The target was WD repeat domain-containing protein 83 (wdr83) from Danio rerio.

Target sequence: MAFPQPRPQAPQLPQHLWRTVDCQQGAVRAVRFNADGNYLLTCGSDKSLKLWSVSRGTLLKTYSGHGYEVLDADGSYDNSQLCSCSSDKTVILWDVASGQVTRKLRGHAGKVNCVQFNEEATVMLSGSIDGTVRCWDTRSRRMEPIQILDESQDGISSLKVSEHELLTGSVDGRVRRYDLRMGQLQVDYIGSPITCVCFSRDGQCTLSSSLDSTVRLLDKSTGEMLGEYSGHVNKGYKLDCCLTDKDTHVLSCSEDGHVYYWDLVEGSLTLKLPVGKAVVQSLSFHPTEPRLLTSMEGRVQVWGAEPEDAAENES

Starting nanobody, numbered sequentially rather than by an antibody scheme: QVQLVETGGGLVQPGGSLRLSCTASGFTFSTYWMNWVRQAPGKGLEWLSGISSGGSYTSYADSVKGRFTISRDNAKNTLYLQMNSLQPDDTAVYFCARSPYEWELPEGYFDSWGQGTQVTVSS

Predicted complex (target, then binder):
Amino acid sequence: MAFPQPRPQAPQLPQHLWRTVDCQQGAVRAVRFNADGNYLLTCGSDKSLKLWSVSRGTLLKTYSGHGYEVLDADGSYDNSQLCSCSSDKTVILWDVASGQVTRKLRGHAGKVNCVQFNEEATVMLSGSIDGTVRCWDTRSRRMEPIQILDESQDGISSLKVSEHELLTGSVDGRVRRYDLRMGQLQVDYIGSPITCVCFSRDGQCTLSSSLDSTVRLLDKSTGEMLGEYSGHVNKGYKLDCCLTDKDTHVLSCSEDGHVYYWDLVEGSLTLKLPVGKAVVQSLSFHPTEPRLLTSMEGRVQVWGAEPEDAAENES
Amino acid sequence: QVQLVETGGGLVQPGGSLRLSCTASGFTFSTYWMNWVRQAPGKGLEWLSGISSGGSYTSYADSVKGRFTISRDNAKNTLYLQMNSLQPDDTAVYFCARSPYEWELPEGYFDSWGQGTQVTVSS
């Protein structure tokens, strides 16, 4: 087994720019790693979804079929399918290889802000400004949702699926965690519109960002607030937050053109990464490596923990 | 087909109150963030207040915070602005406006507007 860090105790944080991709999609509303982290998806205000090789920074395929901006997307675990959602009020299921629309799912009464497959890719989950989460069967020819969750008093901004659990964030200032097998619901009141939610990698905590420019870490089982992270600017945009690949740091996008990193435990600011001079709207952290995607306007950047080797840059 | 109609304007004395209404049709009102904007004589547009699609989040310009209250009734497709402690510099045409974006409020950019209602504050 080779040891990856011959130098002293430097943090394993993606802070070195590896690639810049000008996506030619207008504004990139969301950037997402696929499940294995080898590909990335870009959601364009020009109505397109694009798939790229992370290592090469090269375009692999363009998916056209949405009538308005693409707001979010996800790839299935086996890389065979994509799902996407849009201001056109639809969710689309795509065949990756052919680029064909498998299904175009209607029913949401307003724009669809977030979408994700469950782990087995048997279900897509979508959240909308209409305040509902809808569950869609990927294997059936049925065009109706198999379940509608309407607990939220305002729009759904973010959702994440882990095993049998669904985590949602709403403009109503609440983070909701559904146990989809048992039909149970836990509600955590944050008090400000939620912009992004996620689980910790170990599954024991939840993280939320909100329009009070604060990211909060909660114990999943007790609801106790374990950490509170601020200093960034989140006052009017649906900005992403996440945890690092090993749950050591909390990250957030910011309206000031930076990505902020806080030590999870100490709560102290570790890094203020300058991405540019516009709103950093989206980020995605690699599932297993210290690698970060950021989007700002029409540009996506790939960040690594160490400078890229000169030999790789020549290839 | 989108239509926004403001009512409730008029003449009021300084310190008085008015309640403006905006009736919406031609779109799914409950899935749009809504706003109030005013234009004083000879001045540019001034954003006053916004409200989320479900009504759970409201925001206000500093010039009206504490005096104005935005609300909505999605069952009646109606947006409201309660205006208290009115002063002569509140004299303006008041518009309701539909936002194309839920998270960002670009200055002066809304995709649908009402015709406006005149509010005049004078003694």

All structures and binding outcomes described here were predictions, with no experimental measurements behind them.

## Round 1: Positions 101 and 112

The binder substitutions Y101E/S112Y were predicted to be neutral. In CDR3, Y101 had only grazed target R29 and E69. Glutamate formed a salt bridge with R29 but also lay near the negatively charged E69, so attraction and repulsion may have cancelled. Position 112 had no lasting target contact as either residue, and binder S56 lost its hydrogen bond to the backbone of target V171. The starting design remained the running best.

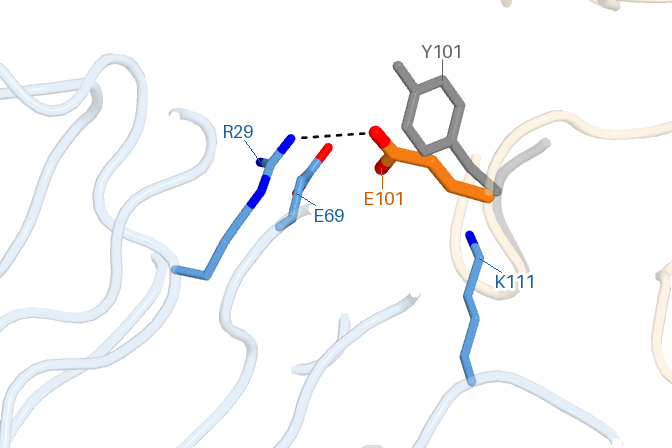
Y101E is shown with target R29, E69 and K111, with the old side chain in gray, the new one in orange and target residues in blue. These views use one predicted model apiece and draw its polar contacts as dashes; a bond that most other predictions lack is treated as absent in the text.

## Round 2: Positions 33, 56 and 103

With W33M/S56R/W103Y, the modelled interface deteriorated sharply. Binder W33 and W103 had both rested against target V171, and neither replacement did, although Y103 kept the other packing partners and hydrogen-bonded to the backbone of target I194. R56 exchanged serine's side-chain hydrogen bond to target D154 for one to Q153, and brought a positive charge near target R174. Poorer nonpolar packing and charge repulsion were both plausible causes, but could not be separated. The set was discarded.

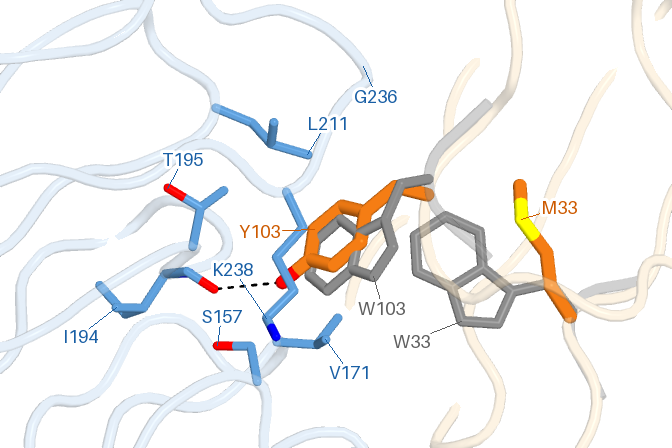
W103Y and W33M are shown with target residues including V171, I194, T195 and L211.

## Round 3: Position 28 and CDR3

T28D/Y101D/E107Y/Y109S/S112Y gave a slight predicted gain. Aspartate at 101, shorter than the glutamate tried earlier, replaced tyrosine's marginal contacts with a salt bridge to target K111. Binder residue 28 still only brushed target A109, and positions 107, 109 and 112 held no stable contact before or after. The salt bridge was the most visible explanation, though it was not tested alone. This design became the running best.

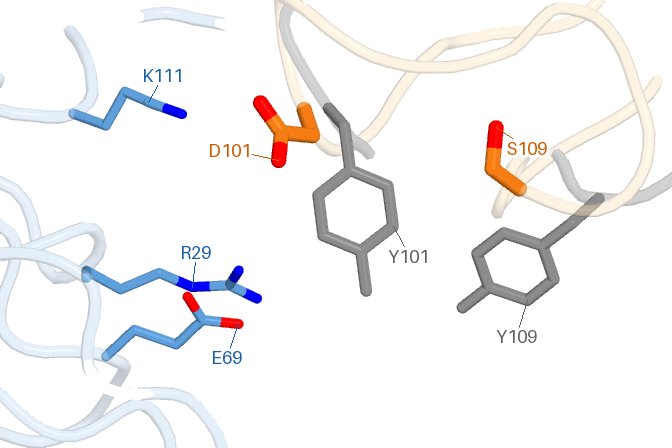
Y101D and Y109S are shown with target R29, E69 and K111.

## Round 4: Positions 53, 57 and 103

S53W/Y57M/W103Y was predicted to be strongly deleterious. In the running best, S53 lay against target I129 and hydrogen-bonded to D154, Y57 covered target P193 and L211, and W103 spanned a surface that included target V171, L211 and Y237. The variant could not be placed reliably on the target, leaving its contacts unknown. Tryptophan may have been too bulky for the serine's site, and the other substitutions may have weakened aromatic packing. None was kept.

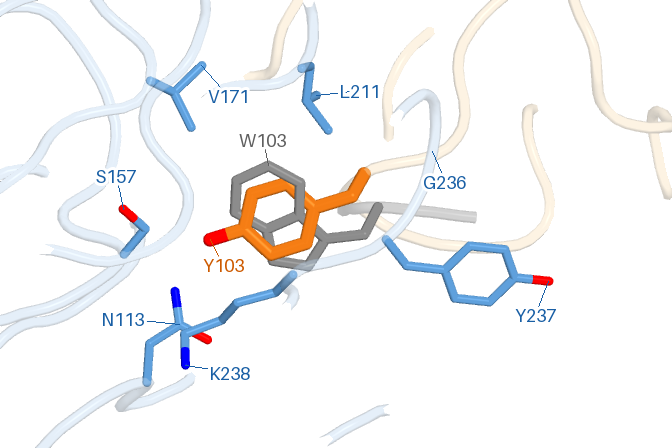
W103Y is shown with target residues including S157, V171, L211 and Y237.

## Round 5: Positions 28, 54 and 59

A slight predicted loss followed D28T/G54S/S59Y. S54 kept glycine's backbone hydrogen bond to target D154, packed against that residue and bonded to the backbone of Q153, but neighbouring binder G55 lost its own bond to D154. T28 and Y59 made no persistent contact. Elsewhere, binder D101 came near the like-charged target E69, and binder L105 met target G236. A small disturbance of the CDR2 turn may have contributed, but the mixed changes gave no clear cause. The running best stood.

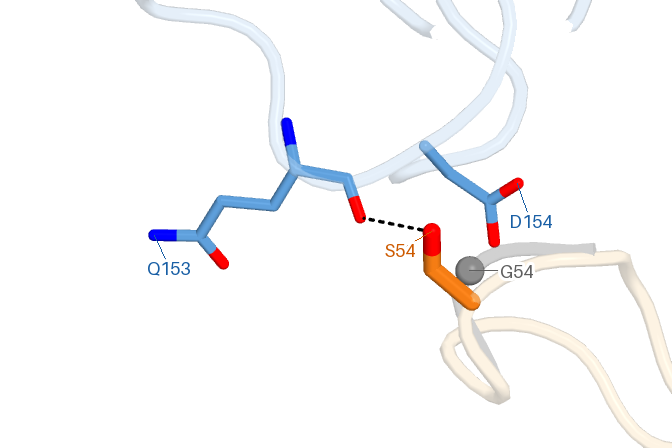
G54S is shown with target Q153 and D154.

## Round 6: Positions 33, 56, 103 and 104

W33E/S56N/W103K/E104I was predicted to diminish binding greatly. It removed both tryptophans that had contacted target V171 and the serine hydroxyl that had bonded to target D154, whereas E104 had only skimmed target G236 and Y237. No dependable binding geometry emerged. Charged side chains were probably poor replacements for broad rings on a largely nonpolar patch, and K103 might also have been repelled by target K238. The substitutions were dropped.

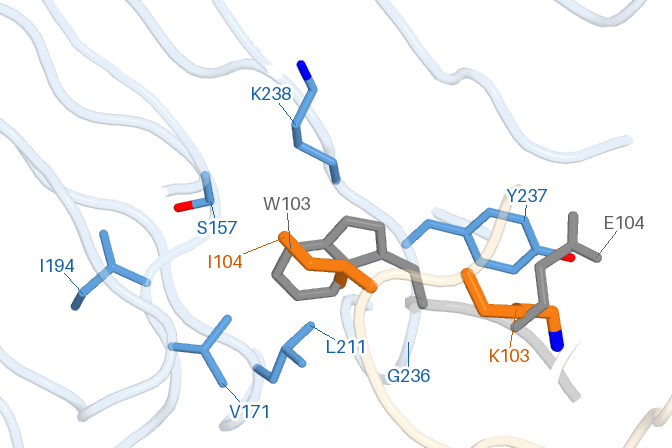
W103K and E104I are shown with target residues including V171, L211, Y237 and K238.

## Round 7: Positions 28, 59, 99 and 106

The modelled interface improved with D28T/S59Y/S99L/P106E, and this design became the running best. The contacts did not explain the gain: residue 28 stayed at the fringe of target A109, and the other three positions had no consistent partner before or after. Because D28T/S59Y had also appeared in the slight loss of round 5, an effect of S99L or P106E on the shape of CDR3 was possible, but unproven.

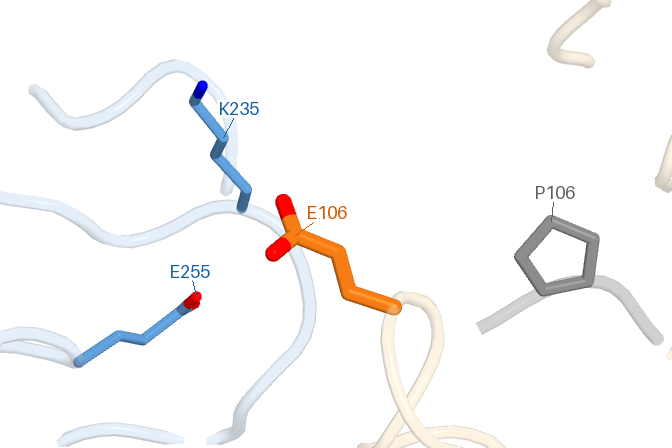
P106E is shown with target K235 and E255, with the old binder laid onto the new pose.

## Round 8: Position 30

S30R left predicted binding about the same. Serine had made no regular contact, and the longer arginine reached target A109 and D130 only marginally. It formed no salt bridge with D130, suggesting that an opposite charge merely in the vicinity added little. Binder E104 meanwhile shifted its packing from target Y237 to R29. The running best was unchanged.

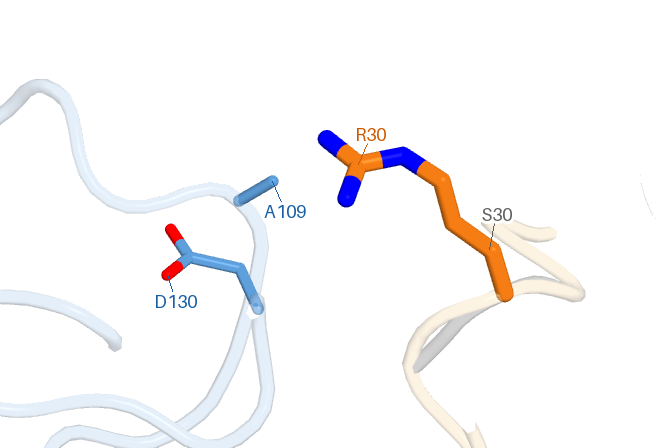
S30R is shown with target A109 and D130.

## Round 9: Positions 56, 105 and 109

S56T/L105M/S109Y produced neither a predicted gain nor a loss. Threonine, which keeps a hydroxyl and adds a methyl group, preserved serine's hydrogen bonds to target D154 and extended its packing to Q153. Residue 105 moved from target G236 to Y237, making a backbone hydrogen bond there, while binder Y107 engaged G236 and position 109 still had no settled partner. Binder E104, however, lost its salt bridge with target R29 and its contact with Y237, which may have offset these additions. The set was not carried forward.

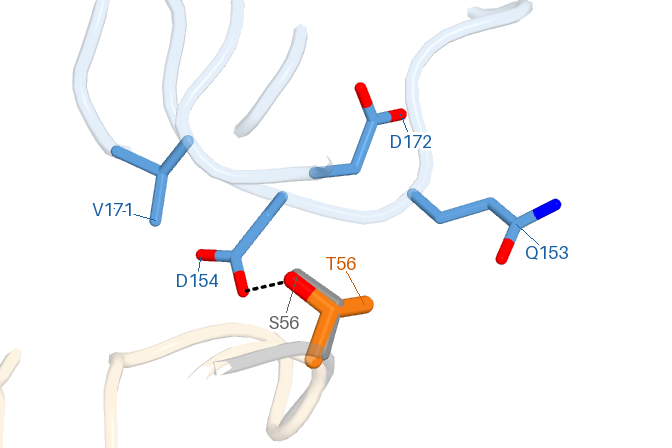
S56T is shown with target Q153, D154, V171 and D172.

## Round 10: Positions 30, 56, 105 and 106

S30R/S56T/L105M/E106Y was predicted to boost binding slightly. Y106 settled against target G236, where glutamate had made no stable contact, and M105 kept leucine's contact with the same residue. Glycine leaves its backbone exposed, which can suit a flat ring. T56 again added target Q153, R30 remained peripheral, and binder E104 lost its packing against target Y237 but retained the R29 salt bridge. E106Y was the only untried substitution, yet the combination was also new, so the credit could not be assigned. All four entered the running best.

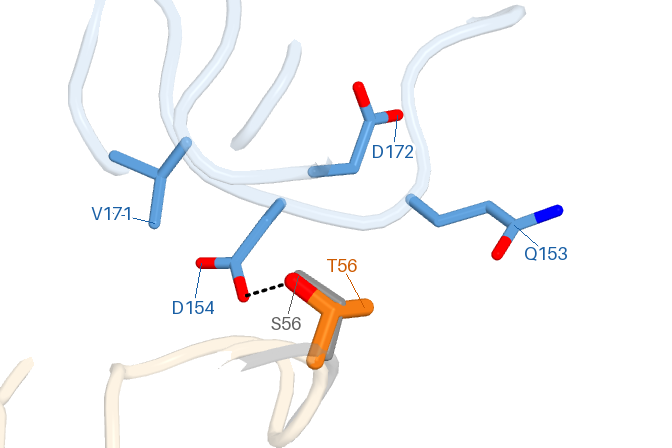
S56T is shown beside target Q153, D154, V171 and D172.

## Round 11: Positions 104, 106 and 107

The predicted effect of E104A/Y106F/Y107S was neutral. Alanine gave up the salt bridge to target R29 and serine gave up the contact with target Y237, while F106 lay against G236 as tyrosine had. In return, the backbone of binder M105 hydrogen-bonded to that of G236, and binder D101 was no longer close to target E69. The lost contacts were apparently either minor or compensated. The running best was retained.

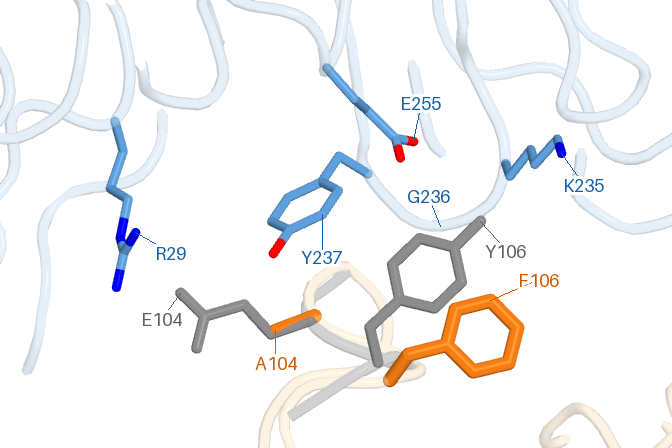
Y106F and E104A are shown with target residues including R29, G236 and Y237.

## Round 12: Positions 28, 105 and 106

With T28I/M105L/Y106P, the modelled interface neither improved nor deteriorated appreciably. Isoleucine made fuller contact with target A109 than threonine had. Proline lost the ring's contact with target G236, but binder E104 and L105 both formed main-chain hydrogen bonds to that glycine. Binder E102 lost its bond to target N113. The loop seemed able to meet this edge of the site in several comparable ways, and the substitutions were not kept.

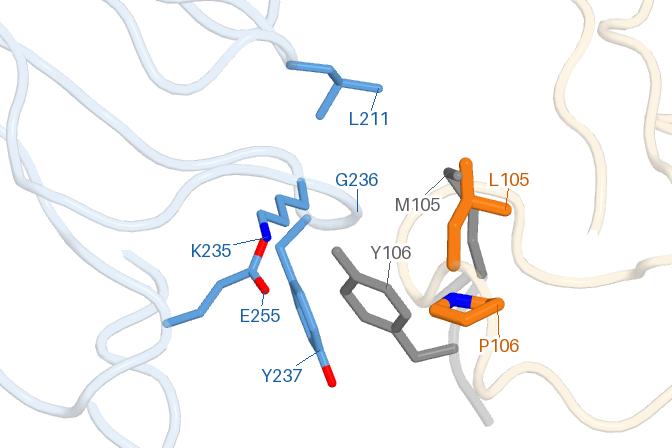
M105L and Y106P are shown with target residues including L211, G236 and Y237.

## Round 13: Positions 28, 106 and 107

T28E/Y106F/Y107S was also predicted to be neutral. E28, like threonine, only grazed target A109, and F106 preserved the contact with target G236, suggesting that the tyrosine hydroxyl was dispensable. S107 lost contact with target Y237, but binder E104 moved against it, and binder M105 gained packing with target L211 and a backbone bond to G236. These neighbours may have made up the difference. The running best stayed in place.

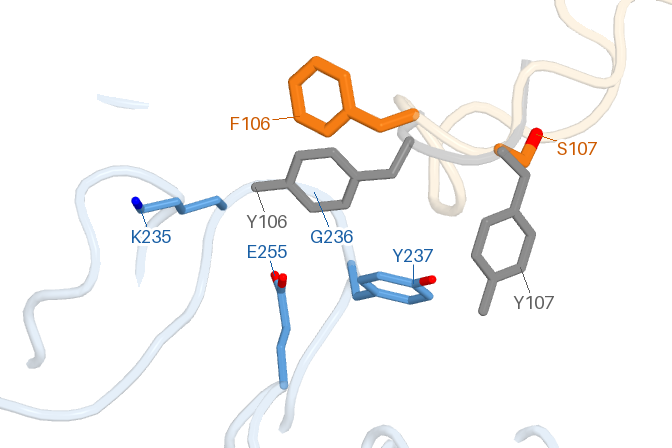
Y106F and Y107S are shown with target K235, G236, Y237 and E255.

## Round 14: Position 54

G54H made no appreciable difference to predicted binding. Histidine kept the backbone bond to target D154, lay against D130, Q153 and D154, and added hydrogen bonds to D154 and the D130 backbone. Binder S53, E104 and M105 also gained contacts. As with G54S, however, binder G55 lost its bond to D154. Glycine allows turn conformations that other residues adopt less easily, so the added contacts may only have repaid the cost of altering the turn. The substitution was not adopted.

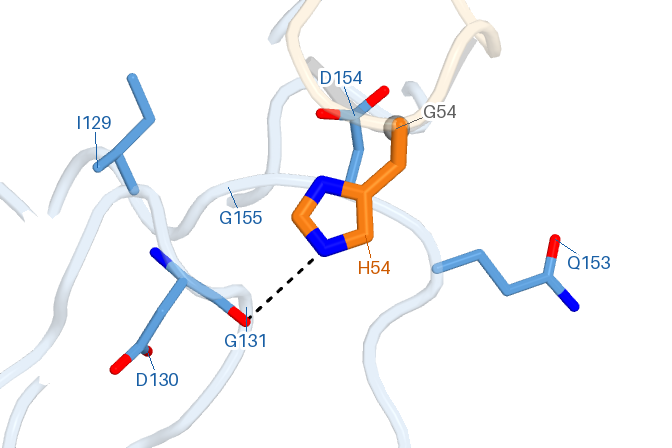
G54H is shown with target residues including I129, D130, Q153 and D154.

## The resulting design

The best design overall came from round 10 and represented a large predicted gain over the start, with a confidently modelled interface. It carried S30R/S56T/S59Y/S99L/Y101D/L105M/P106Y/E107Y/Y109S/S112Y.

Final sequence: QVQLVETGGGLVQPGGSLRLSCTASGFTFRTYWMNWVRQAPGKGLEWLSGISSGGTYTYYADSVKGRFTISRDNAKNTLYLQMNSLQPDDTAVYFCARLPDEWEMYYGSFDYWGQGTQVTVSS

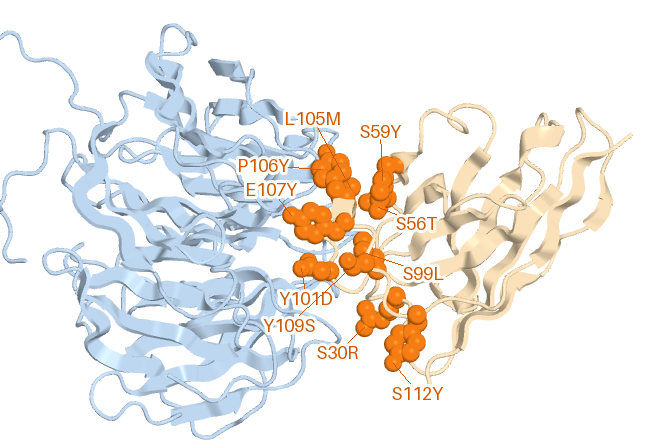
The whole final complex is shown with the target in pale blue, the binder in pale orange and side chains that differ from the start as orange spheres.

## What the target wanted

The predictions favored a core present from the start. In CDR2, binder residues 52 to 56 surrounded target D154 with hydrogen bonds, using serines at 52 and 53, glycines at 54 and 55, and serine or threonine at 56. The binder's aromatic W33, Y57 and W103 covered the patch around target V171, P193, L211 and Y237, while T31 rested against target A109, G110 and D130. An acidic side chain at 102, later joined by aspartate at 101, paired with target K111.

The periphery was more permissive. Binder positions 28, 30 and 104 to 107 accepted varied side chains, and extra contacts there, or at 54, did not reliably boost predicted binding. The predictions argued mainly against changing the size or charge of several core residues together. Every large predicted loss replaced W103 along with W33 or Y57 and a serine bonded to target D154, so although no single substitution could be blamed, the favored designs kept both the large aromatic rings and the small hydroxyl side chains of the CDR2 turn.